# Substitutions in a minibinder against a Vibrio AraC-family regulator

The target was a putative AraC-family transcriptional regulator from Vibrio.

Target sequence: MELLYQSRIDRVIDYIQANLDKDLTVEQLAKLACFSEFHFNRIFKQRVGQNAYQFVRRLRVEKAARLLIFESRSITDIALSCGFSNSASFAKSFKQVFGKSATQWRDDYLARIDSDRAQVHLPITREPLSTVVIEQMPALRVAYVRNIGNFISNGQLFESLYGRLMQWAQPRQIALSPSYHLYHDSPFITDKSQLRVMVAIPIEEGIKPSGDVSATTLSGGLYAVRTFYLTETEFSYAWDWMVSVWLPKSGYQMDNEREAIERCNVPVEHEGQRFFHVDLCVPIIPAK

Starting binder: KIYEQMIAYNITLGVTRGKMSRDEVRALTPRMSDEQIDEIFELGKKGDPESQKKIYDMVMDYFS

The predicted pose of the binder on its target:
Amino acid sequence: MELLYQSRIDRVIDYIQANLDKDLTVEQLAKLACFSEFHFNRIFKQRVGQNAYQFVRRLRVEKAARLLIFESRSITDIALSCGFSNSASFAKSFKQVFGKSATQWRDDYLARIDSDRAQVHLPITREPLSTVVIEQMPALRVAYVRNIGNFISNGQLFESLYGRLMQWAQPRQIALSPSYHLYHDSPFITDKSQLRVMVAIPIEEGIKPSGDVSATTLSGGLYAVRTFYLTETEFSYAWDWMVSVWLPKSGYQMDNEREAIERCNVPVEHEGQRFFHVDLCVPIIPAK
Amino acid sequence: KIYEQMIAYNITLGVTRGKMSRDEVRALTPRMSDEQIDEIFELGKKGDPESQKKIYDMVMDYFS
């Protein structure tokens, strides 16, 4: 019974993420999960760590924060695009989430990210396996497990997520390679205790979710893709290069409506170190 | 340990279904003997549950 609740809560989380600009009511969300409002509020808070209203508000503010960094639209236009009815409501919510104004937060963020980049220098042990290529990815139906919490430098967490997925996949004879990691949140914007990560495997249309494994369709679209051969500690360098070095010179910009993807094979050991053969996939649109 | 289990499972499934080549198995088990890899592919041709279990166990033994 509790395992059935996880896939229903995951469906609501996915719906909220895809519809932040729309009116989202507890009645609507409870109906989507097939729960009463009372039961929904209790289970959602238990699984997510905050009630649905707080979660929606936080995601809206955090999306706006991301747009403040990557786009040149006015603060008012950004706030409206994230589901706020006016700039006053946005300013109040932003200060509640971040403890400072949107302008002050952006300025502090830009100063912090420059400092963090200067202090994070992890050379790649092996040369990248490809140049950056532009790929139109198809939509892909996946089974997945989600974690809410700190995934930074947390290999044991990923092993746990893969263990849950393997336990579900093995009796169904579903292959566990390639796998996909989807990162919904930036650790530079979202508190580490609230970070969301999805570990997913492709499934055929007829396969239904069960237990604590959920299903969804990754929308696909245009991606900048580079293939790397990385140790666990080298992912941050490779991502920084894709987003901070390659992307600004590419003629593309980040598509802030889609998640970054790691498309992975099972890691192997080489010279006493574990290496991941991985595609880093940046969601892109043409630069304006 | 989970990644080794995933490798053993993926080899078992891939070889049994004829979707994994000898080179792909070798890449995941670089120190496995040619004789052991031959046995894995012979077991995959049989494809019955007992043969699949033996493939899985052979790969797990390789990692142990």
């Amino acid at each position: 019974m509790e395992l059935l609740y996880q896939s229903r809560i995951d469906r609501v989380i996915d719906y909220i993420q895809a519809n932040l600009d729309k009116d989202l009511t507890v009645e609507q969300l409870a109906k989507l999960a097939c729960f009463s409002e009372f039961h929904f509020n209790r289970i959602f808070k238990q699984r997510v760590g905050q009630n649905a209203y707080q979660f929606v508000r936080r995601l809206r503010v955090e999306k706006a924060a991301r747009l403040l960094i990557f786009e040149s639209r006015s603060i008012t236009d950004i706030a409206l695009s994230c589901g706020f009815s006016n700039s006053a409501s946005f300013a109040k919510s932003f200060k509640q989430v971040f403890g400072k104004s949107a302008t002050q937060w952006r300025d502090d963020y830009l100063a912090r990210i420059d400092s963090d980049r200067a202090q994070v220098h992890l050379p790649i042990t092996r040369e990248p396996l490809s140049t950056v290529v532009i790929e139109q990815m198809p939509a892909l139906r996946v089974a997945y497990v989600r974690n809410i919490g700190n995934f930074i430098s947390n290999g044991q967490l990923f092993e746990s997520l893969y263990g849950r997925l393997m336990q579900w996949a093995q009796p169904r004879q579903i292959a566990l390679s390639p796998s996909y990691h989807l990162y919904h949140d930036s650790p530079f914007i979202t508190d580490k205790s609230q970070l969301r990560v999805m570990v997913a495997i492709p499934i055929e249309e007829g396969i239904k979710p069960s237990g604590d494994v959920s299903a969804t369709t990754l929308s696909g679209g245009l991606y900048a893709v580079r293939t790397f051969y990385l140790t666990e500690t080298e992912f941050s360098y490779a991502w920084d290069w894709m987003v901070s070095v390659w992307l600004p010179k590419s003629g593309y910009q980040m598509d802030n409506e889609r998640e970054a993807i790691e498309r992975c094979n099972v890691p192997v050991e080489h010279e006493g170190q574990r290496f991941f053969h991985v595609d880093l996939c940046v969601p892109i649109i043409p630069a304006k | 340990k989970i990644y080794e289990q995933m490798i053993a499972y993926n080899i078992t499934l891939g070889v049994t279904r004829g979707k994994m080549s000898r080179d792909e198995v070798r890449a995941l088990t670089p120190r496995m003997s040619d004789e052991q890899i031959d046995e894995i592919f012979e077991l995959g041709k049989k494809g019955d549950p007992e043969s699949q279990k033996k493939i899985y166990d052979m790969v797990m033994d390789y990692f142990s």

All structures and binding outcomes here were predicted by computer, not measured.

## Isoleucine 2 to valine, arginine 17 to phenylalanine

In the binder's first helix, Ile2 lay against target Glu159, Tyr162, Gly163 and Met166, while Arg17 hydrogen-bonded to the target's Gln173 backbone. Predicted affinity fell sharply, leaving the starting binder as the working design. The shorter valine lost Gly163 and Met166, and phenylalanine could not form the hydrogen bond. Either loss may have mattered.

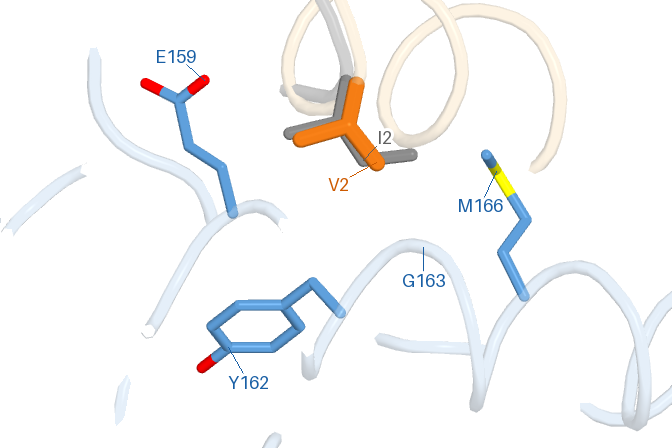
Isoleucine 2 to valine near Glu159, Tyr162, Gly163 and Met166, with the old side chain gray, the new orange and target residues blue. These views use one predicted model apiece and draw its polar contacts as dashes; the text counts only contacts that most of the models share.

## Tyrosine 3 to methionine, glutamine 52 to serine

Tyr3, in the first helix, contacted target Glu159, Tyr162, Val266, Pro267 and Arg274; Gln52, in the fourth, grazed Gln173. The mutant was dropped after a steep fall in predicted affinity. Met3 reached Phe276 but lost Glu159, Tyr162 and Val266, and Ser52 made no lasting contact. A flexible chain probably replaced the broad ring poorly.

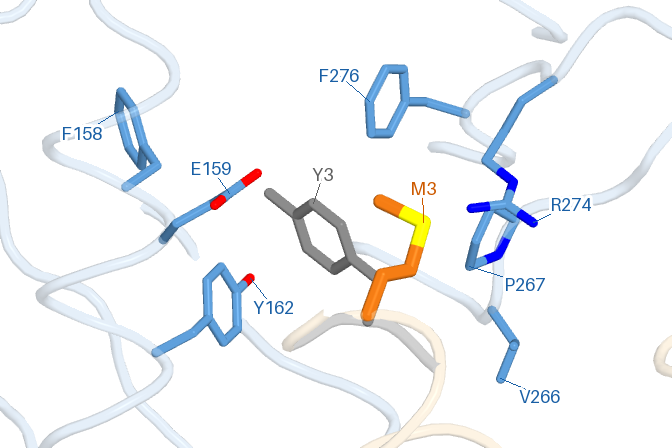
Tyrosine 3 to methionine among target Glu159, Tyr162, Pro267, Arg274 and Phe276.

## Tyrosine 3 to phenylalanine, arginine 17 to threonine

These substitutions removed the hydroxyl from the ring beside target Glu159 and shortened the side chain bonded to Gln173. Predicted affinity fell, and neither was kept. Phe3 retained Tyr162, Pro267 and Arg274 and gained Phe276, but lost Glu159 and Val266; Thr17 lost steady contact. The milder decline suggested that an aromatic ring preserved some of the fit.

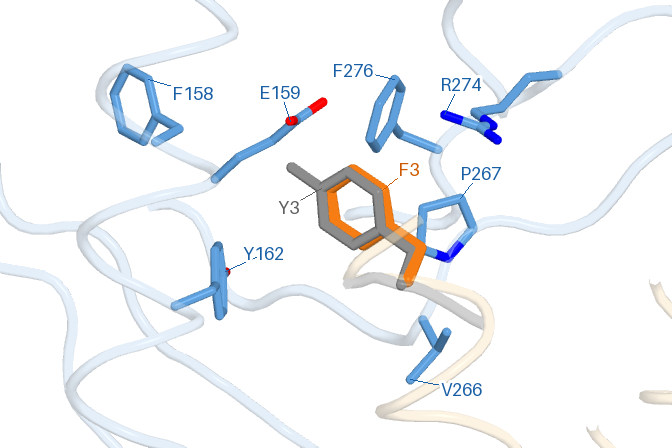
Tyrosine 3 to phenylalanine near target Glu159, Tyr162, Pro267 and Arg274.

## Tyrosine 9 to serine, leucine 13 to threonine

Midway along the first helix, Tyr9 rested on target Met166, Gln170, Ile174 and Leu176 and hydrogen-bonded to the Ala169 and Ile174 backbones. Leu13 covered Gln173 and Ala175. A large fall in predicted affinity ruled this mutant out. It could not be placed reliably on the target, plausibly because small polar residues left this patch uncovered.

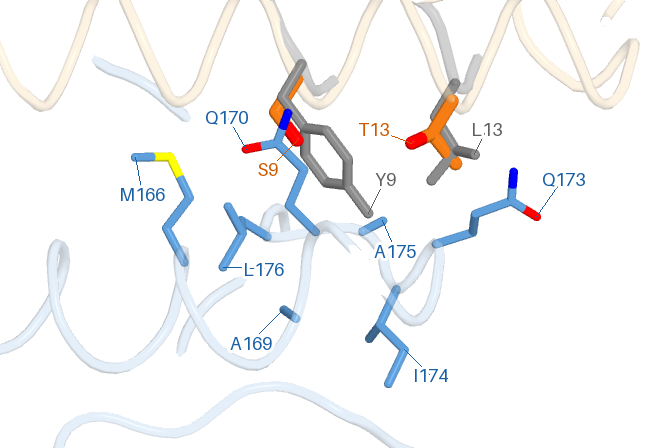
Tyrosine 9 to serine and leucine 13 to threonine beside target Met166, Gln170 and residues 173–176.

## Leucine 13 to valine, leucine 28 to alanine

Leu13 met the target loop at Gln173 and Ala175, while Leu28, in the second helix, brushed Val268. Predicted affinity fell, so both leucines stayed. Val13 held only Ala175, and Ala28 skimmed residues 266–269. Neighboring contacts were both gained and lost, but the smaller side chains probably buried less surface.

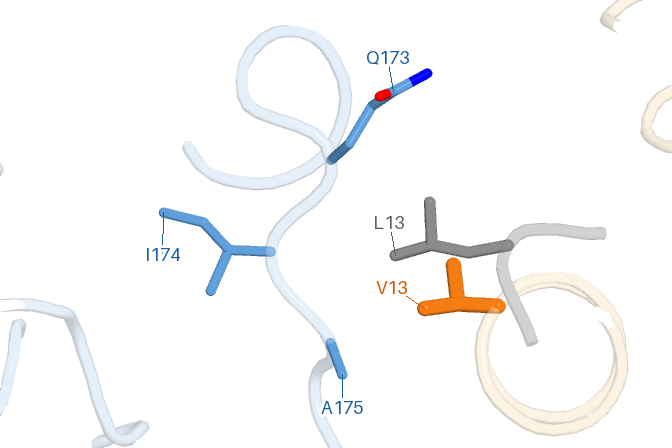
Leucine 13 to valine beside target Gln173, Ile174 and Ala175.

## Threonine 12 to glutamine, serine 21 to threonine

Neither Thr12, in the first helix, nor Ser21, in a loop, touched the target consistently. Predicted affinity rose, and this mutant became the working design. The new residues also lacked steady contacts, so the interface did not explain the gain. Glutamine favors helices more than threonine does and may have steadied the binding helix.

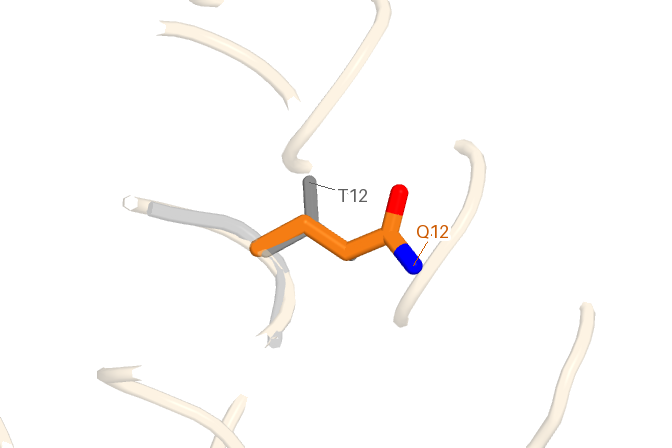
Threonine 12 to glutamine, with no target residue near enough to show.

## Methionine 6 to phenylalanine, tyrosine 9 to methionine

Met6, in the first helix, lay among target Tyr162, Leu176 and Val266, a turn from where Tyr9 bonded to the Ile174 backbone. Predicted affinity fell far below that of the working design, which was retained. No dependable binding arrangement emerged. Met9 lacked tyrosine's ring and hydroxyl, and the rigid Phe6 may have crowded its site.

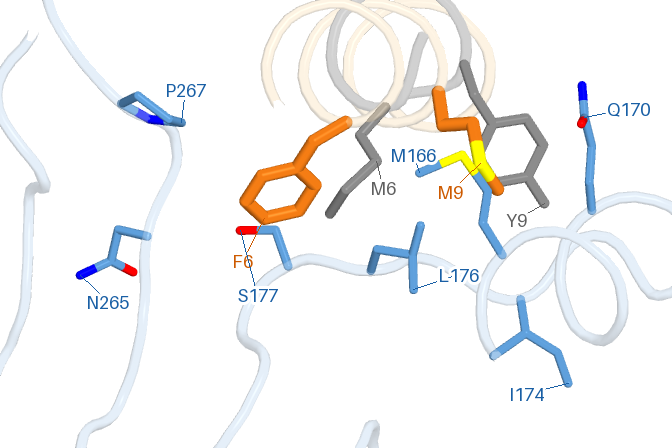
Methionine 6 to phenylalanine and tyrosine 9 to methionine near target Met166, Gln170, Ile174 and Leu176.

## Tyrosine 3 to valine, arginine 17 to leucine

Tyr3 bridged the target's Glu159 helix and its Pro267 region, and Arg17 bonded to Gln173. With both replaced, predicted affinity fell steeply, and the mutant was discarded. Val3 kept only Pro267 and Arg274, Leu17 had no stable partner, and binder Ile2 lost Met166. These aliphatic residues apparently supplied neither the reach nor the hydrogen bonding of the originals.

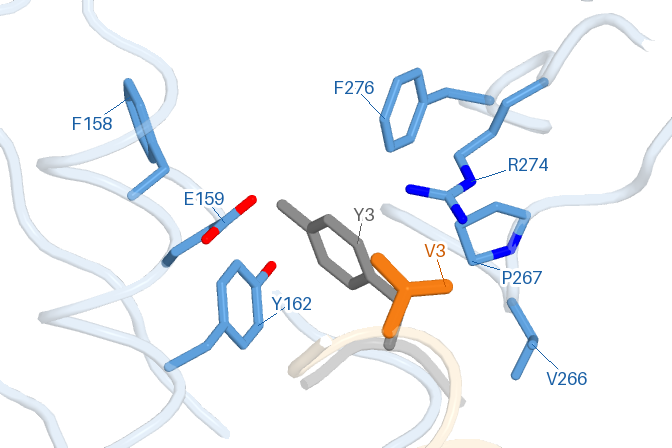
Tyrosine 3 to valine near target Glu159, Tyr162, Pro267 and Arg274.

## Isoleucine 2 to leucine, asparagine 10 to serine

Ile2 lay along the target helix from Glu159 to Met166; Asn10, in the binder's first helix, hydrogen-bonded to the target's Leu176 backbone. The pair was rejected because predicted affinity fell. Leu2 missed Met166, as valine had, suggesting that isoleucine's shape fitted better. Ser10 only grazed Ser177 and Val266. A new salt bridge from binder Arg31 to target Glu269 accompanied these losses without offsetting them.

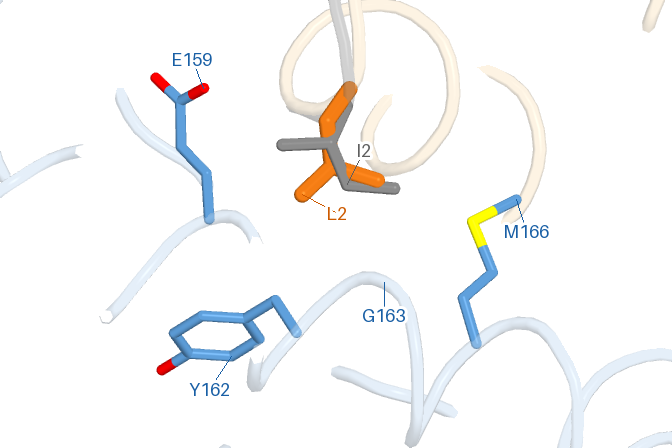
Isoleucine 2 to leucine against target Glu159, Tyr162, Gly163 and Met166.

## Asparagine 10 to leucine, leucine 13 to threonine

Asn10 and Leu13 both held the target loop spanning Gln173 to Leu176. Predicted affinity fell heavily, and the working design stood. The mutant's placement was too uncertain to assign contacts. Both mutants carrying Thr13 behaved this way, hinting that the position needed hydrophobic bulk, although neither isolated it.

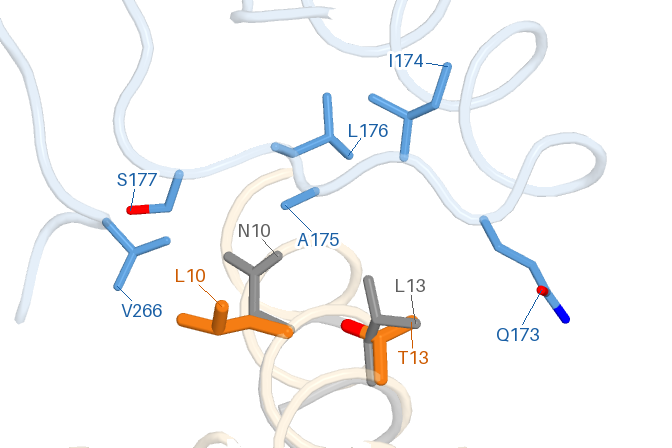
Asparagine 10 to leucine and leucine 13 to threonine beside target residues 173–177 and Val266.

## Asparagine 10 to glutamate, alanine 27 to leucine

Asn10 bonded to the target's Leu176 backbone, whereas Ala27, in the second helix, had no regular partner. A rise in predicted affinity made this mutant the working design. Glu10 exchanged the hydrogen bond for contact with Val266, Leu27 reached Val268, and binder Leu28 settled on Val266. Tyr3 gained Phe276 but left Tyr162 and Val266, and Met6 left Leu176. Covering the target's valines may have outweighed the losses, though neither substitution could be credited alone.

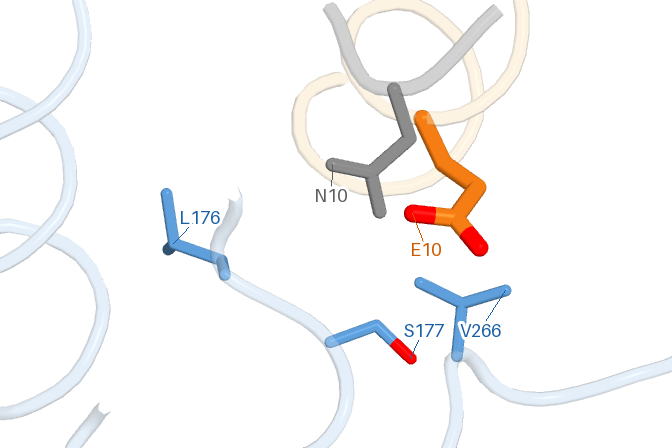
Asparagine 10 to glutamate near target Leu176, Ser177 and Val266.

## Tyrosine 9 to proline, arginine 17 to methionine

Tyr9 and Arg17 hydrogen-bonded to the target backbone at Ile174 and Gln173, respectively. Their replacement brought a large fall in predicted affinity and was not adopted. No reliable complex was obtained. Neither new side chain could donate a hydrogen bond, and proline probably distorted the helix.

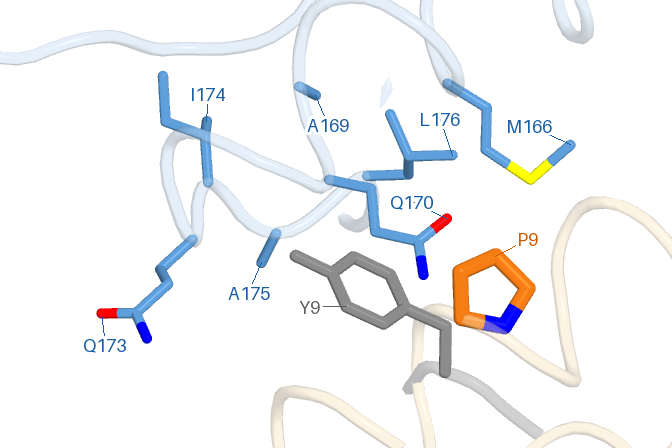
Tyrosine 9 to proline near target Met166, Gln170, Ile174 and Leu176.

## Tyrosine 9 to phenylalanine, glutamate 10 to asparagine

This mutant removed the Tyr9 hydroxyl, bonded to target Ile174, and reverted Glu10, which touched Val266. Predicted affinity fell markedly, so the working design was unchanged. Phe9 still met Met166, Gln170 and Leu176 but lost the hydrogen bond. Asn10 regained its Leu176 bond, while binder Leu27 left Val268. Since earlier working designs had tolerated Asn10, the missing hydroxyl was a likely contributor, though the reversion may also have cost something.

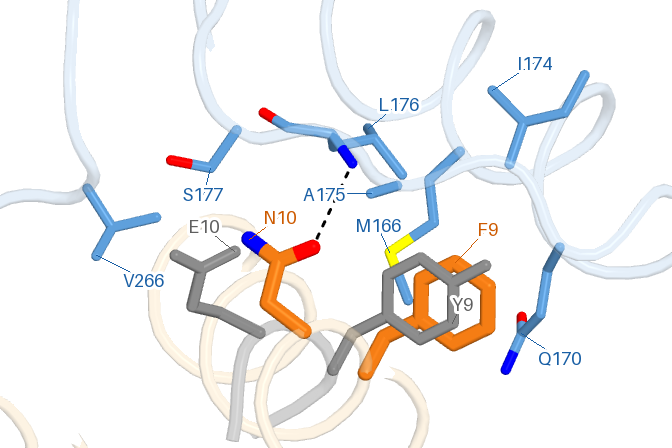
Tyrosine 9 to phenylalanine and glutamate 10 to asparagine near target Met166, Ile174, Leu176 and Val266.

## Tyrosine 3 to glycine, arginine 31 to isoleucine

Tyr3 now contacted target Glu159, Pro267, Arg274 and Phe276, and Arg31, in a binder loop, formed a salt bridge with Glu269. Predicted affinity fell a long way, and both substitutions were set aside. Gly3 merely brushed Val266, Ile31 found no steady partner, and binder Leu27 and Leu28 lost the target's valines. Removing the ring and the charge together probably loosened this whole side of the interface.

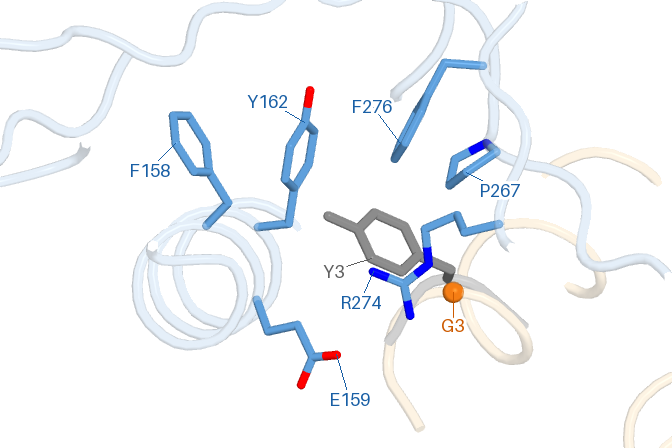
Tyrosine 3 to glycine near target Glu159, Pro267, Arg274 and Phe276.

## Lysine 1 to arginine, tyrosine 3 to valine

The binder's terminal Lys1 lightly touched target Glu159, beside the Tyr3 site. Again predicted affinity fell sharply, and the mutant was not kept. Arg1 made no steady contact, and Val3 lost Glu159 and Phe276. Because the first substitution was conservative and peripheral, loss of the ring was the likelier cause.

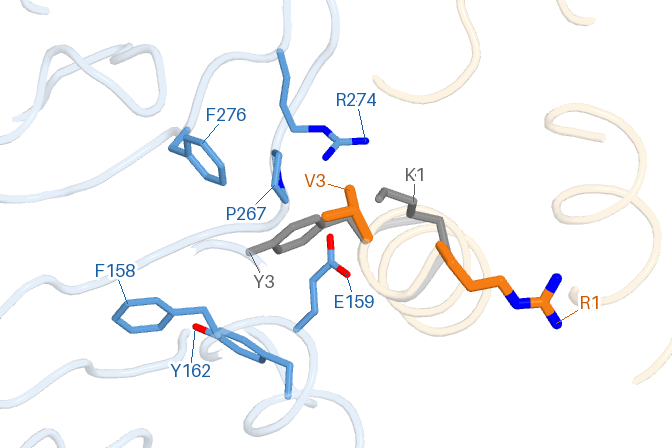
Lysine 1 to arginine and tyrosine 3 to valine near target Glu159, Pro267, Arg274 and Phe276.

## The final design and the target's preferences

The best design combined threonine 12 to glutamine, serine 21 to threonine, asparagine 10 to glutamate and alanine 27 to leucine. Its predicted affinity was far above the starting binder's, and its interface was modelled with confidence.

Final binder: KIYEQMIAYEIQLGVTRGKMTRDEVRLLTPRMSDEQIDEIFELGKKGDPESQKKIYDMVMDYFS

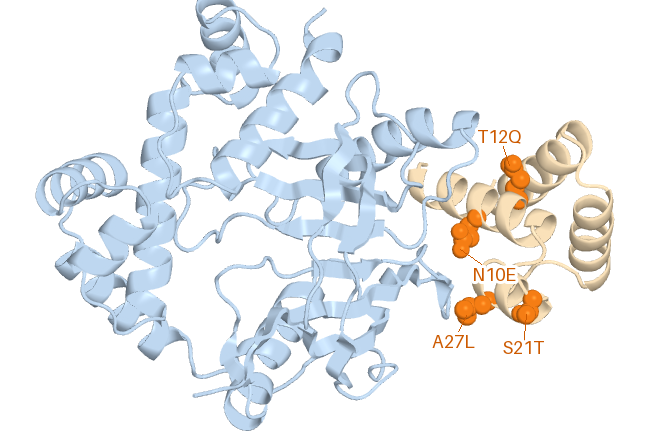
The final complex, with the target pale blue, the binder pale orange and the substituted side chains as orange spheres.

Although every substitution was tested in a pair, the predictions consistently favored tyrosine at two binder positions: 3, against target Glu159, Pro267, Arg274 and Phe276, and 9, covering Met166 and Leu176 while bonding to the Ile174 backbone. They also favored isoleucine at 2 to reach Met166, methionine at 6 against Tyr162, leucine at 13 over Ala175, and arginine at 17 for the Gln173 backbone. Glu10, Leu27 and Leu28 together covered target Val266 and Val268, with Arg31 pairing with Glu269. The changes to avoid, by these predictions, were replacing either tyrosine, even with phenylalanine, shrinking the hydrophobic residues at 2 and 13, and removing the hydrogen-bond donor at 17.